# Reviewing mutations in a minibinder against a bacterial HAD family phosphatase

The target is a bacterial HAD family phosphatase.

Target sequence: MNGPIKLLSTDFDGTLFAEFENPPIPERLQALIARLQGNGVKWVINTGREMSSLLEALARAGVTIEPDYLVLVEREIHCHNDSRYVPLDKWNAACTGAHAELFARVHADLPRLVEWINARYHAKIYEDAYSPFCLIAGNNGDADVIHAYLNEYSQTVPGLVVVRNDVYARFSHAAFNKGTALAEVTRRIGLNADDVFAIGDHLNDLPMLSTAYARFLGAPSNAVDAVKEAVRSQNGFVSRLSHGNGVAESIEHFLGQ

Starting binder sequence: MRIEYRLVNDDRIFHLVLEDGQLRLFKDDRVDTIITLDDDDADDVLKRILKVFRRFGFRVLKE

A model of the two together, with the target as the first chain:
């Protein structure tokens, strides 16, 4: 094994992938990851997206490299095996069970939370396959206030957290996030945090942007201030380059130094 | 015109529907992703999406 990094965990939107850039994932970064994979380094895309949404974006970006693992919906793990992505059944079943138990405890409170929000803000509140409570606020100012309210509620329910990304929020279980999923991948392949690089740009990345999970931490220039501060305070690297170019620079920083 | 594919990987089934310049991906009859396509690009974008799904181990079945 040729370098200090043996596992790469990369956020997707706003980190690897920039929708309005051309190409959305830099060829330089793809070549770098491919070379590292050729040397035995494992690569995880660690995203809040579902499989279909991720694959669509990879197709539009013209991606030719294959992650060794996927963390999807900030909780589920899939492993690349002979041209397929196979779910990690024990982890994913534990995740499903933990969320089902949690959401049963929350169910009776949801109408009152929805009423509080609807009385004050114009937000889309909906249920999806992963959470009985998902929200899209009209703007970040509204999202800030709504998140504070929901976070206060979450403190009354053991295991409940509110995952936030920009104007989006959802209920989730504290044991299943980008950080704990990364730790599970790390454990399964016989590595530890000293071998791991993690990079992200937004609040839902903070769980994995911890020296508890990854020794080498990065943030691209477009990362929100909270992420940059978390990375800096743990002796990580904040790139001056945005998105995928920032990812490449961050990886190279740790490999060359 | 409506073009539809089933994308199958073990216990996962996605439906990909191209209709009226929109490409919709469904999981369990719920819309997962919507892409608005320019008519010029529709066939090319569709082919690229199917290619990536095949690379990720999905069988592609035209409906």
């Amino acid at each position: 094994m040729n370098g200090p990094i043996k596992l790469l965990s990369t956020d997707f939107d706003g980190t690897l992938f920039a929708e309005f850039e051309n190409p959305p994932i830099p060829e330089r970064l793809q070549a770098l990851i491919a070379r590292l994979q050729g040397n035995g380094v494992k690569w995880v895309i660690n995203t809040g997206r579902e499989m279909s949404s991720l694959l669509e974006a990879l197709a539009r970006a013209g991606v030719t490299i294959e992650p060794d693992y996927l963390v999807l919906v900030e909780r589920e793990i899939h492993c690349h095996n002979d041209s397929r992505y196979v779910p990690l059944d024990k982890w994913n079943a534990a995740c499903t069970g933990a969320h089902a138990e949690l959401f049963a405890r929350v169910h009776a409170d949801l109408p009152r939370l929805v009423e509080w929000i609807n009385a004050r803000y114009h937000a889309k509140i909906y249920e999806d396959a992963y959470s009985p409570f998902c929200l899209i606020a009209g703007n970040n100012g509204d999202a800030d206030v709504i998140h504070a309210y929901l976070n206060e509620y979450s403190q009354t329910v053991p295991g409940l957290v509110v995952v936030r990304n920009d104007v989006y929020a959802r209920f989730s279980h504290a044991a299943f996030n980008k950080g704990t999923a990364l730790a599970e991948v790390t454990r399964r392949i016989g590595l530890n945090a000293d071998d791991v690089f993690a990079i992200g740009d937004h609040l839902n990345d903070l769980p994995m942007l911890s020296t508890a999970y990854a020794r080498f931490l990065g943030a691209p220039s477009n990362a929100v201030d909270a992420v940059k501060e978390a990375v800096r305070s743990q002796n990580g690297f904040v790139s001056r380059l945005s998105h995928g170019n920032g990812v490449a620079e961050s990886i190279e920083h740790f490999l060359g130094q | 015109m409506r073009i539809e594919y089933r994308l199958v990987n073990d216990d996962r089934i996605f439906h990909l529907v191209l209709e009226d310049g929109q490409l919709r991906l469904f999981k369990d009859d719920r819309v997962d992703t919507i892409i608005t396509l320019d008519d010029d690009d529709a066939d090319d974008v569709l082919k690229r999406i199917l290619k990536v799904f095949r690379r990720f181990g999905f069988r592609v079945l035209k409906e």

Every structure and outcome here is a computed prediction, and none is a laboratory measurement.

## Phe14→Tyr and Val52→Thr

In the variant with Phe14→Tyr and Val52→Thr, the predicted interaction with the target is greatly strengthened. On the binder's second strand, Phe14 rests against target Ser52. Tyrosine keeps that contact, extends to target Glu50 and Met51, and hydrogen bonds to Glu50 and the Ser52 backbone. Nearby, binder Arg12 trades a hydrogen bond to the target's Tyr85 backbone for salt bridges with Glu50 and Glu76.

On the binder's helix, Thr52 retains valine's contacts with target Leu55 and Ala59 but loses Leu58. The new contacts cluster around the tyrosine, although this variant cannot separate the two mutations. Both are carried forward.

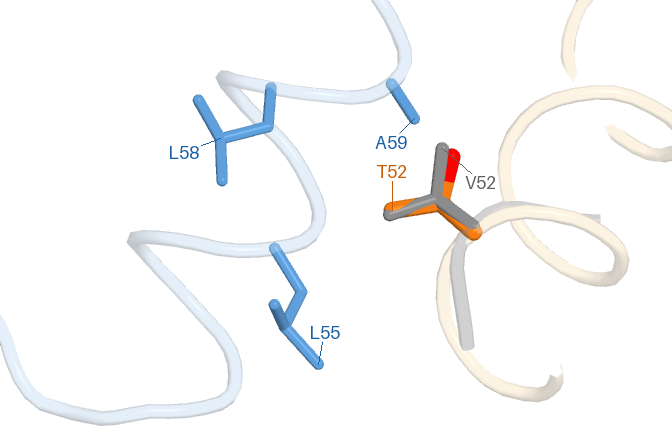
Binder Val52→Thr, with the old side chain in gray, the new one in orange, and target Leu55, Leu58 and Ala59 in blue. The close-ups each come from a single predicted structure, whose polar contacts are dashed; the discussion ignores those that don't recur across predictions.

## Asp10→Gly

In the Asp10→Gly variant, predicted recognition of the target is poorer than in the running best. Asp10, in a binder loop, forms a salt bridge with target Arg84 that glycine cannot replace. Binder Arg12 and Lys27 also lose their salt bridges to target Glu50, which suggests that a more flexible loop unsettles the sheet. Asp10 stays.

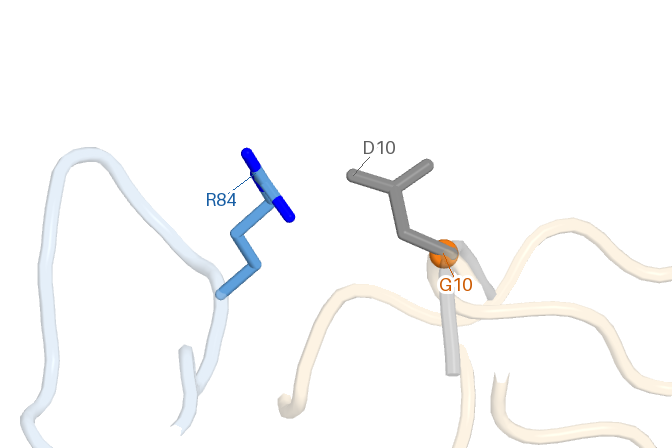
Binder Asp10→Gly with target Arg84.

## Phe58→Trp

Swapping in Phe58→Trp is expected to leave a much weaker binder. Phe58, in the loop after the binder's helix, lies against the hydrophobic side chains of target Met51 and Leu55. Tryptophan only grazes them, and binder Arg12 loses its salt bridges and its contact with Met51. The larger ring probably fits this space poorly, and a new contact between binder Arg48 and target Ala59 does not compensate. Phe58 is retained.

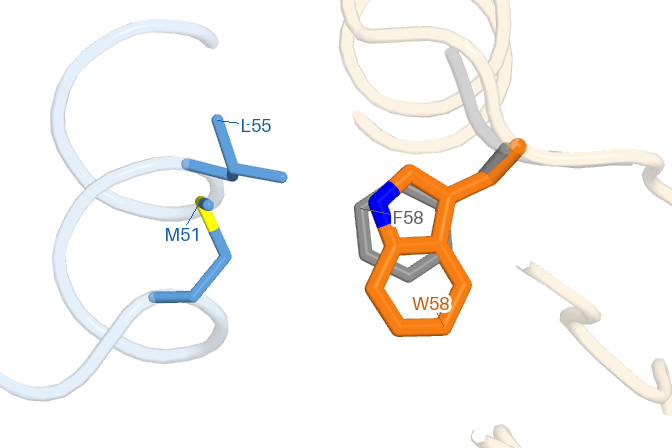
Binder Phe58→Trp with target Met51 and Leu55.

## Lys27→Arg and Phe56→Leu

Together, Lys27→Arg and Phe56→Leu render the modelled binder less sticky toward the target. On the binder's third strand, arginine reproduces lysine's salt bridge to target Glu50 and hydrogen bond to Tyr130. On the helix, binder Phe56 spans target Leu55, Leu58, Pro67, Leu70 and Tyr85, whereas leucine reaches only Leu55 and Tyr85. Reduced hydrophobic coverage is a plausible cause, but neither mutation is tested alone. Both are dropped.

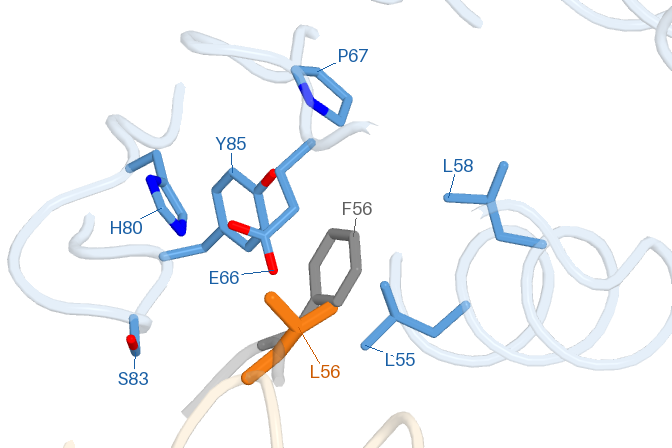
Binder Phe56→Leu with target residues including Leu55, Leu58, Pro67 and Tyr85.

## Tyr14→Leu

The thing to know about Tyr14→Leu is that it weakens the predicted interaction. Leucine still touches target Ser52, but gives up tyrosine's hydrogen bonds and its contacts with Glu50 and Met51. This partly polar patch seems to suit a long aromatic side chain with a polar tip, though ring and hydroxyl are removed together here. The binder keeps Tyr14.

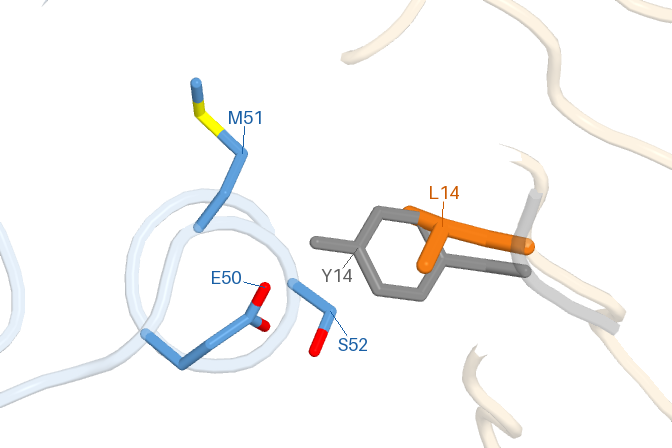
Binder Tyr14→Leu with target Glu50, Met51 and Ser52.

## Tyr14→Ser and Lys27→Leu

Versus the running best, the variant with Tyr14→Ser and Lys27→Leu is predicted to be by far the weaker binder. Serine hydrogen bonds to target Ser52 but is too short to cover the surface beneath the tyrosine ring. Binder Leu27 sets a nonpolar group against target Glu50, losing the salt bridge there and the hydrogen bond to Tyr130. Either mutation could contribute, and neither is kept.

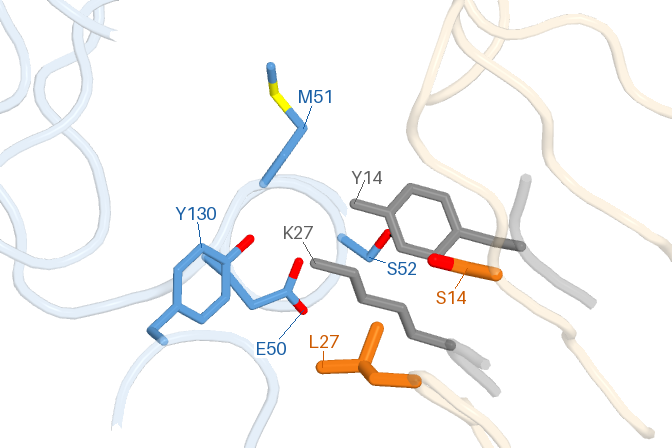
Binder Tyr14→Ser and Lys27→Leu with target Glu50, Met51, Ser52 and Tyr130.

## Ile49→Trp

In the Ile49→Trp variant, the computed interaction with the target is weakened. Ile49, on the binder's helix, meets the small target residue Ala59. Tryptophan lies against target Glu56 instead, while binder Tyr14 loses its close fit to Glu50 and Met51. The added bulk may shift how the binder sits on the target helix. Ile49 remains.

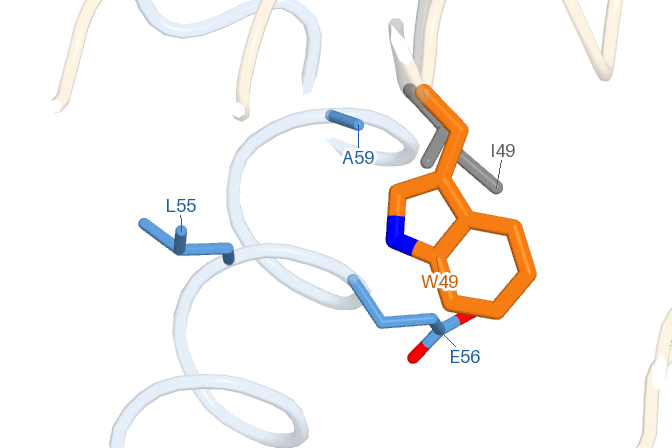
Binder Ile49→Trp with target Leu55, Glu56 and Ala59.

## Asn9→Ser

In the Asn9→Ser variant, predicted recognition of the target improves over the running best. Neither side chain at this position on the binder's first strand makes lasting contact with the target. Binder Asp11 gains a hydrogen bond to target His78, but that bond also appears with Tyr14→Leu and Ile49→Trp, so the contacts do not clearly explain the gain. Ser9 is carried forward.

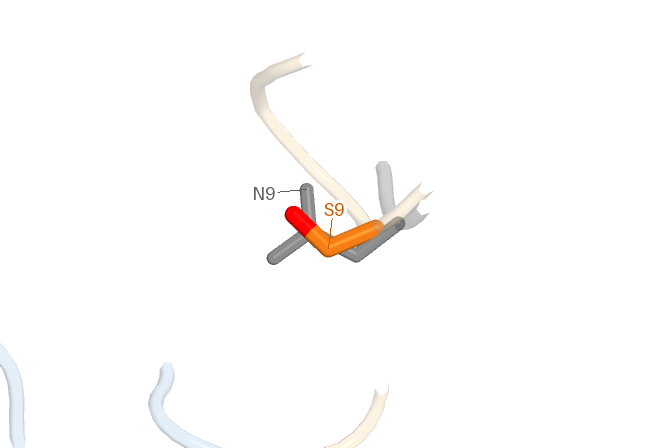
Binder Asn9→Ser, with no target residue near enough to draw.

## Phe53→Met

Swapping in Phe53→Met is predicted to give a far weaker binder. In the running best, Phe53 on the binder's helix sits against target Ser52 and Leu55. Methionine keeps only Leu55, and the salt bridge from binder Lys27 to target Glu50 disappears. Hydrophobic character alone seems insufficient, perhaps because a flexible chain cannot present the flat face of a ring. Phe53 stays.

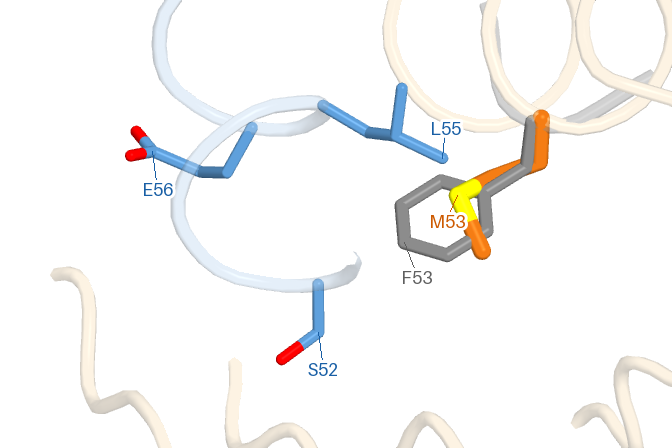
Binder Phe53→Met with target Ser52, Leu55 and Glu56.

## Arg12→Lys and Tyr14→Phe

Arg12→Lys and Tyr14→Phe together render the modelled binder much less sticky toward the target. On the binder's second strand, lysine still touches target Met51 and hydrogen bonds to His78, but lacks arginine's salt bridges to Glu50 and Glu76. Phenylalanine stays against target Met51 and Ser52 without tyrosine's hydrogen bonds. Both conservative mutations thus remove polar links to Glu50, and their separate costs are unknown. The pair is discarded.

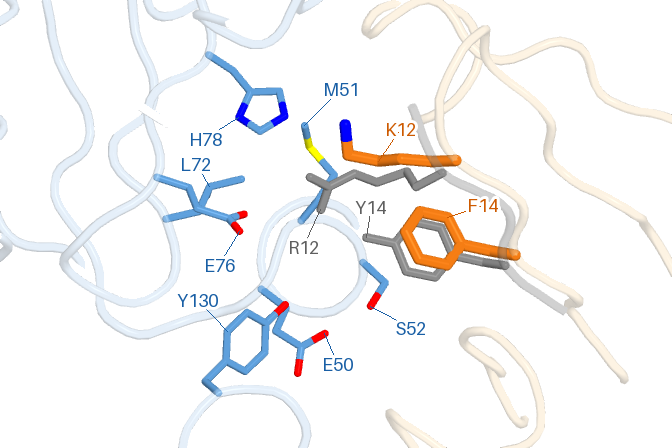
Binder Arg12→Lys and Tyr14→Phe with target residues including Glu50, Met51, Ser52, Glu76 and His78.

## Phe53→His

The main point about Phe53→His is that it weakens the predicted interaction. Histidine keeps a ring against target Leu55 and hydrogen bonds to Ser52. However, binder Tyr14 and Asp32 lose their own hydrogen bonds to that serine, and binder Lys27 loses its salt bridge to target Glu50. The new polar group appears to disturb existing bonds, and the mutation is not kept.

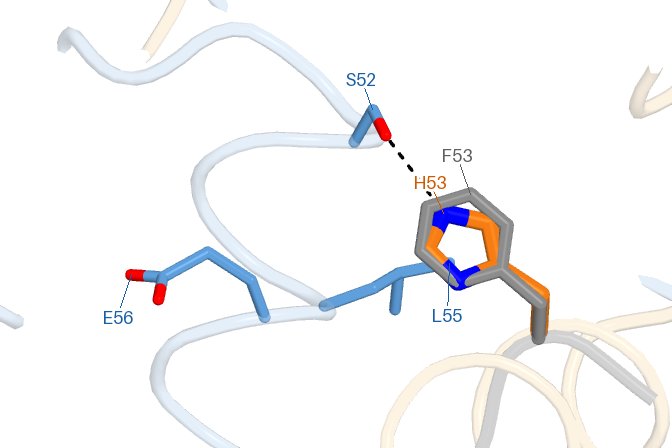
Binder Phe53→His with target Ser52, Leu55 and Glu56.

## Phe53→Asn

Versus the running best, the Phe53→Asn variant is expected to bind much more weakly. The small, polar asparagine loses target Ser52 and hardly reaches Leu55, probably leaving that hydrophobic side chain poorly covered. The hydrogen bond from binder Asp11 to target His78 also goes. The running best is unchanged.

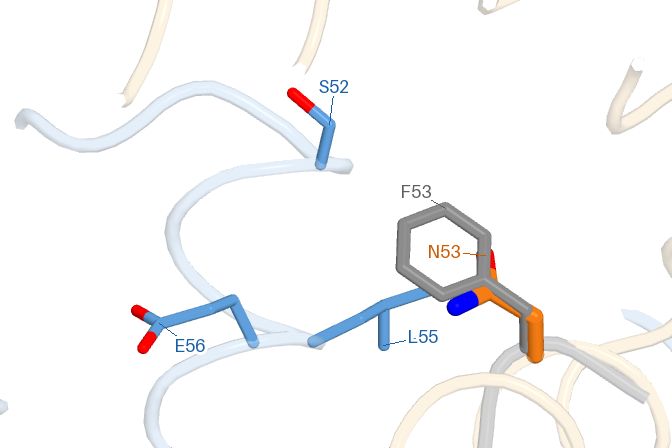
Binder Phe53→Asn with target Ser52, Leu55 and Glu56.

## Phe53→Ile

In the Phe53→Ile variant, the predicted interaction is greatly weakened. The binder cannot be placed reliably, so there are no new contacts to compare with phenylalanine's on target Ser52 and Leu55. Histidine, the only aromatic replacement tried, costs less than methionine, asparagine or isoleucine, which suggests that ring shape matters here. The binder retains Phe53.

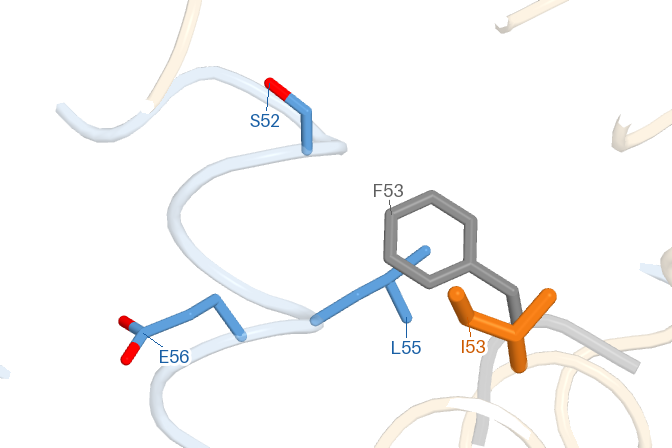
Binder Phe53→Ile with target Ser52, Leu55 and Glu56.

## Ile34→Gln

In the Ile34→Gln variant, computed recognition of the target is improved over the running best. Position 34, on the binder's fourth strand, has no consistent partner on the target before or after. Its neighbors do gain contacts: binder Asp32 settles against target Glu50, and binder Thr33 touches target Ser53 and hydrogen bonds to its backbone. The benefit may come indirectly from an adjustment of the strand. Gln34 is carried forward.

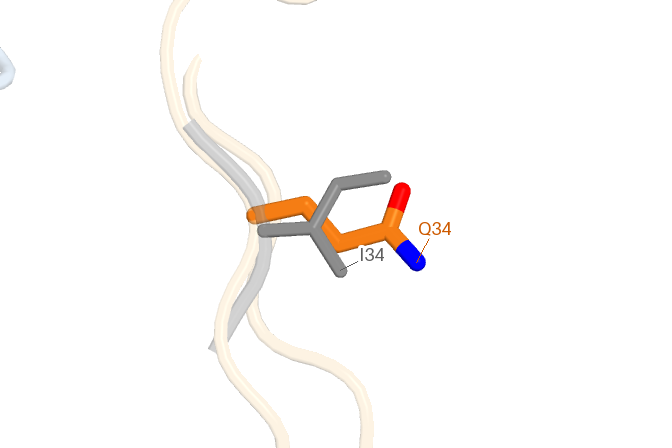
Binder Ile34→Gln, with no target residue near enough to draw.

## Arg12→Met, Asp32→Asn and Thr33→Val

Swapping in Arg12→Met, Asp32→Asn and Thr33→Val is predicted to give a stronger binder. Binder Met12 lies against target Met51 and His78, giving up arginine's salt bridges and hydrogen bond. On the fourth strand, binder Asp32 holds a negative charge close to target Glu50, and neutral asparagine hydrogen bonds to that glutamate while keeping the bond to Ser52. Binder Val33 preserves contact with target Ser53 and Glu56.

Hydrogen bonds to the Ser53 backbone are lost, as is the one from binder Tyr14 to Glu50. Relief of charge repulsion may outweigh these losses, but no mutation can be credited alone. All three are kept.

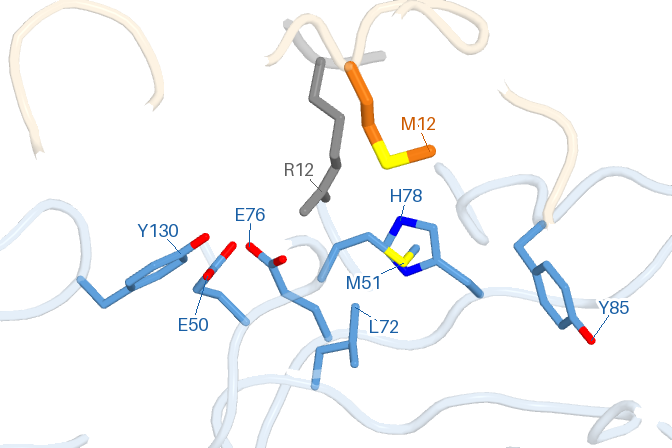
Binder Arg12→Met with target residues including Glu50, Met51, Glu76 and His78.

## The final design and what the target favors

The best design combines Asn9→Ser, Arg12→Met, Phe14→Tyr, Asp32→Asn, Thr33→Val, Ile34→Gln and Val52→Thr. It is predicted to bind far better than the start, with a confidently modelled interface.

Final binder sequence: MRIEYRLVSDDMIYHLVLEDGQLRLFKDDRVNVQITLDDDDADDVLKRILKTFRRFGFRVLKE

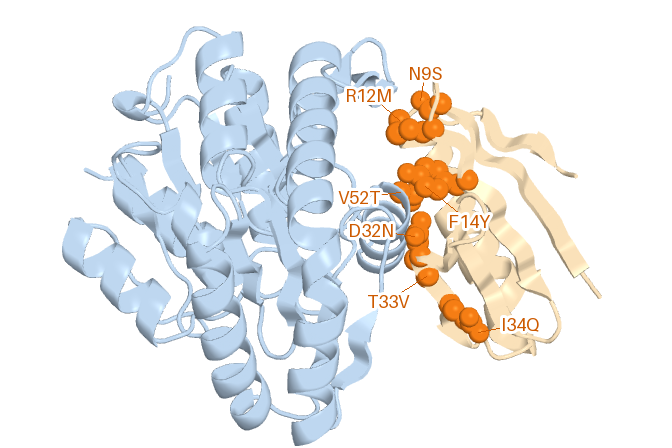
The final complex, with the target in pale blue, the binder in pale orange, and side chains that differ from the start as orange spheres.

The predictions favor aromatic coverage of the target's hydrophobic patch around Leu55. Binder Phe53, Phe56 and Phe58 all meet that leucine, with Phe56 extending to target Leu58, Pro67 and Tyr85, and Phe58 to Met51. The evidence is strongest at binder position 53, where every replacement tried fares worse.

On the binder's sheet, they favor Tyr14 over target Met51 and Ser52. They also favor Met12, Asn32 and Val33 as a set, which offers target Glu50 a neutral hydrogen bond donor and shows that position 12 need not be charged. At the edges, binder Asp10 pairs with target Arg84, and binder Arg55, never mutated, pairs with target Glu66. Binder Ser9 and Gln34 help without direct contact.

The predictions argue against tryptophan at binder positions 49 and 58, glycine at 10, leucine at 14, and especially the loss of the ring at 53. Leucine at 27 or 56 also warrants caution, although each is tested only alongside another mutation.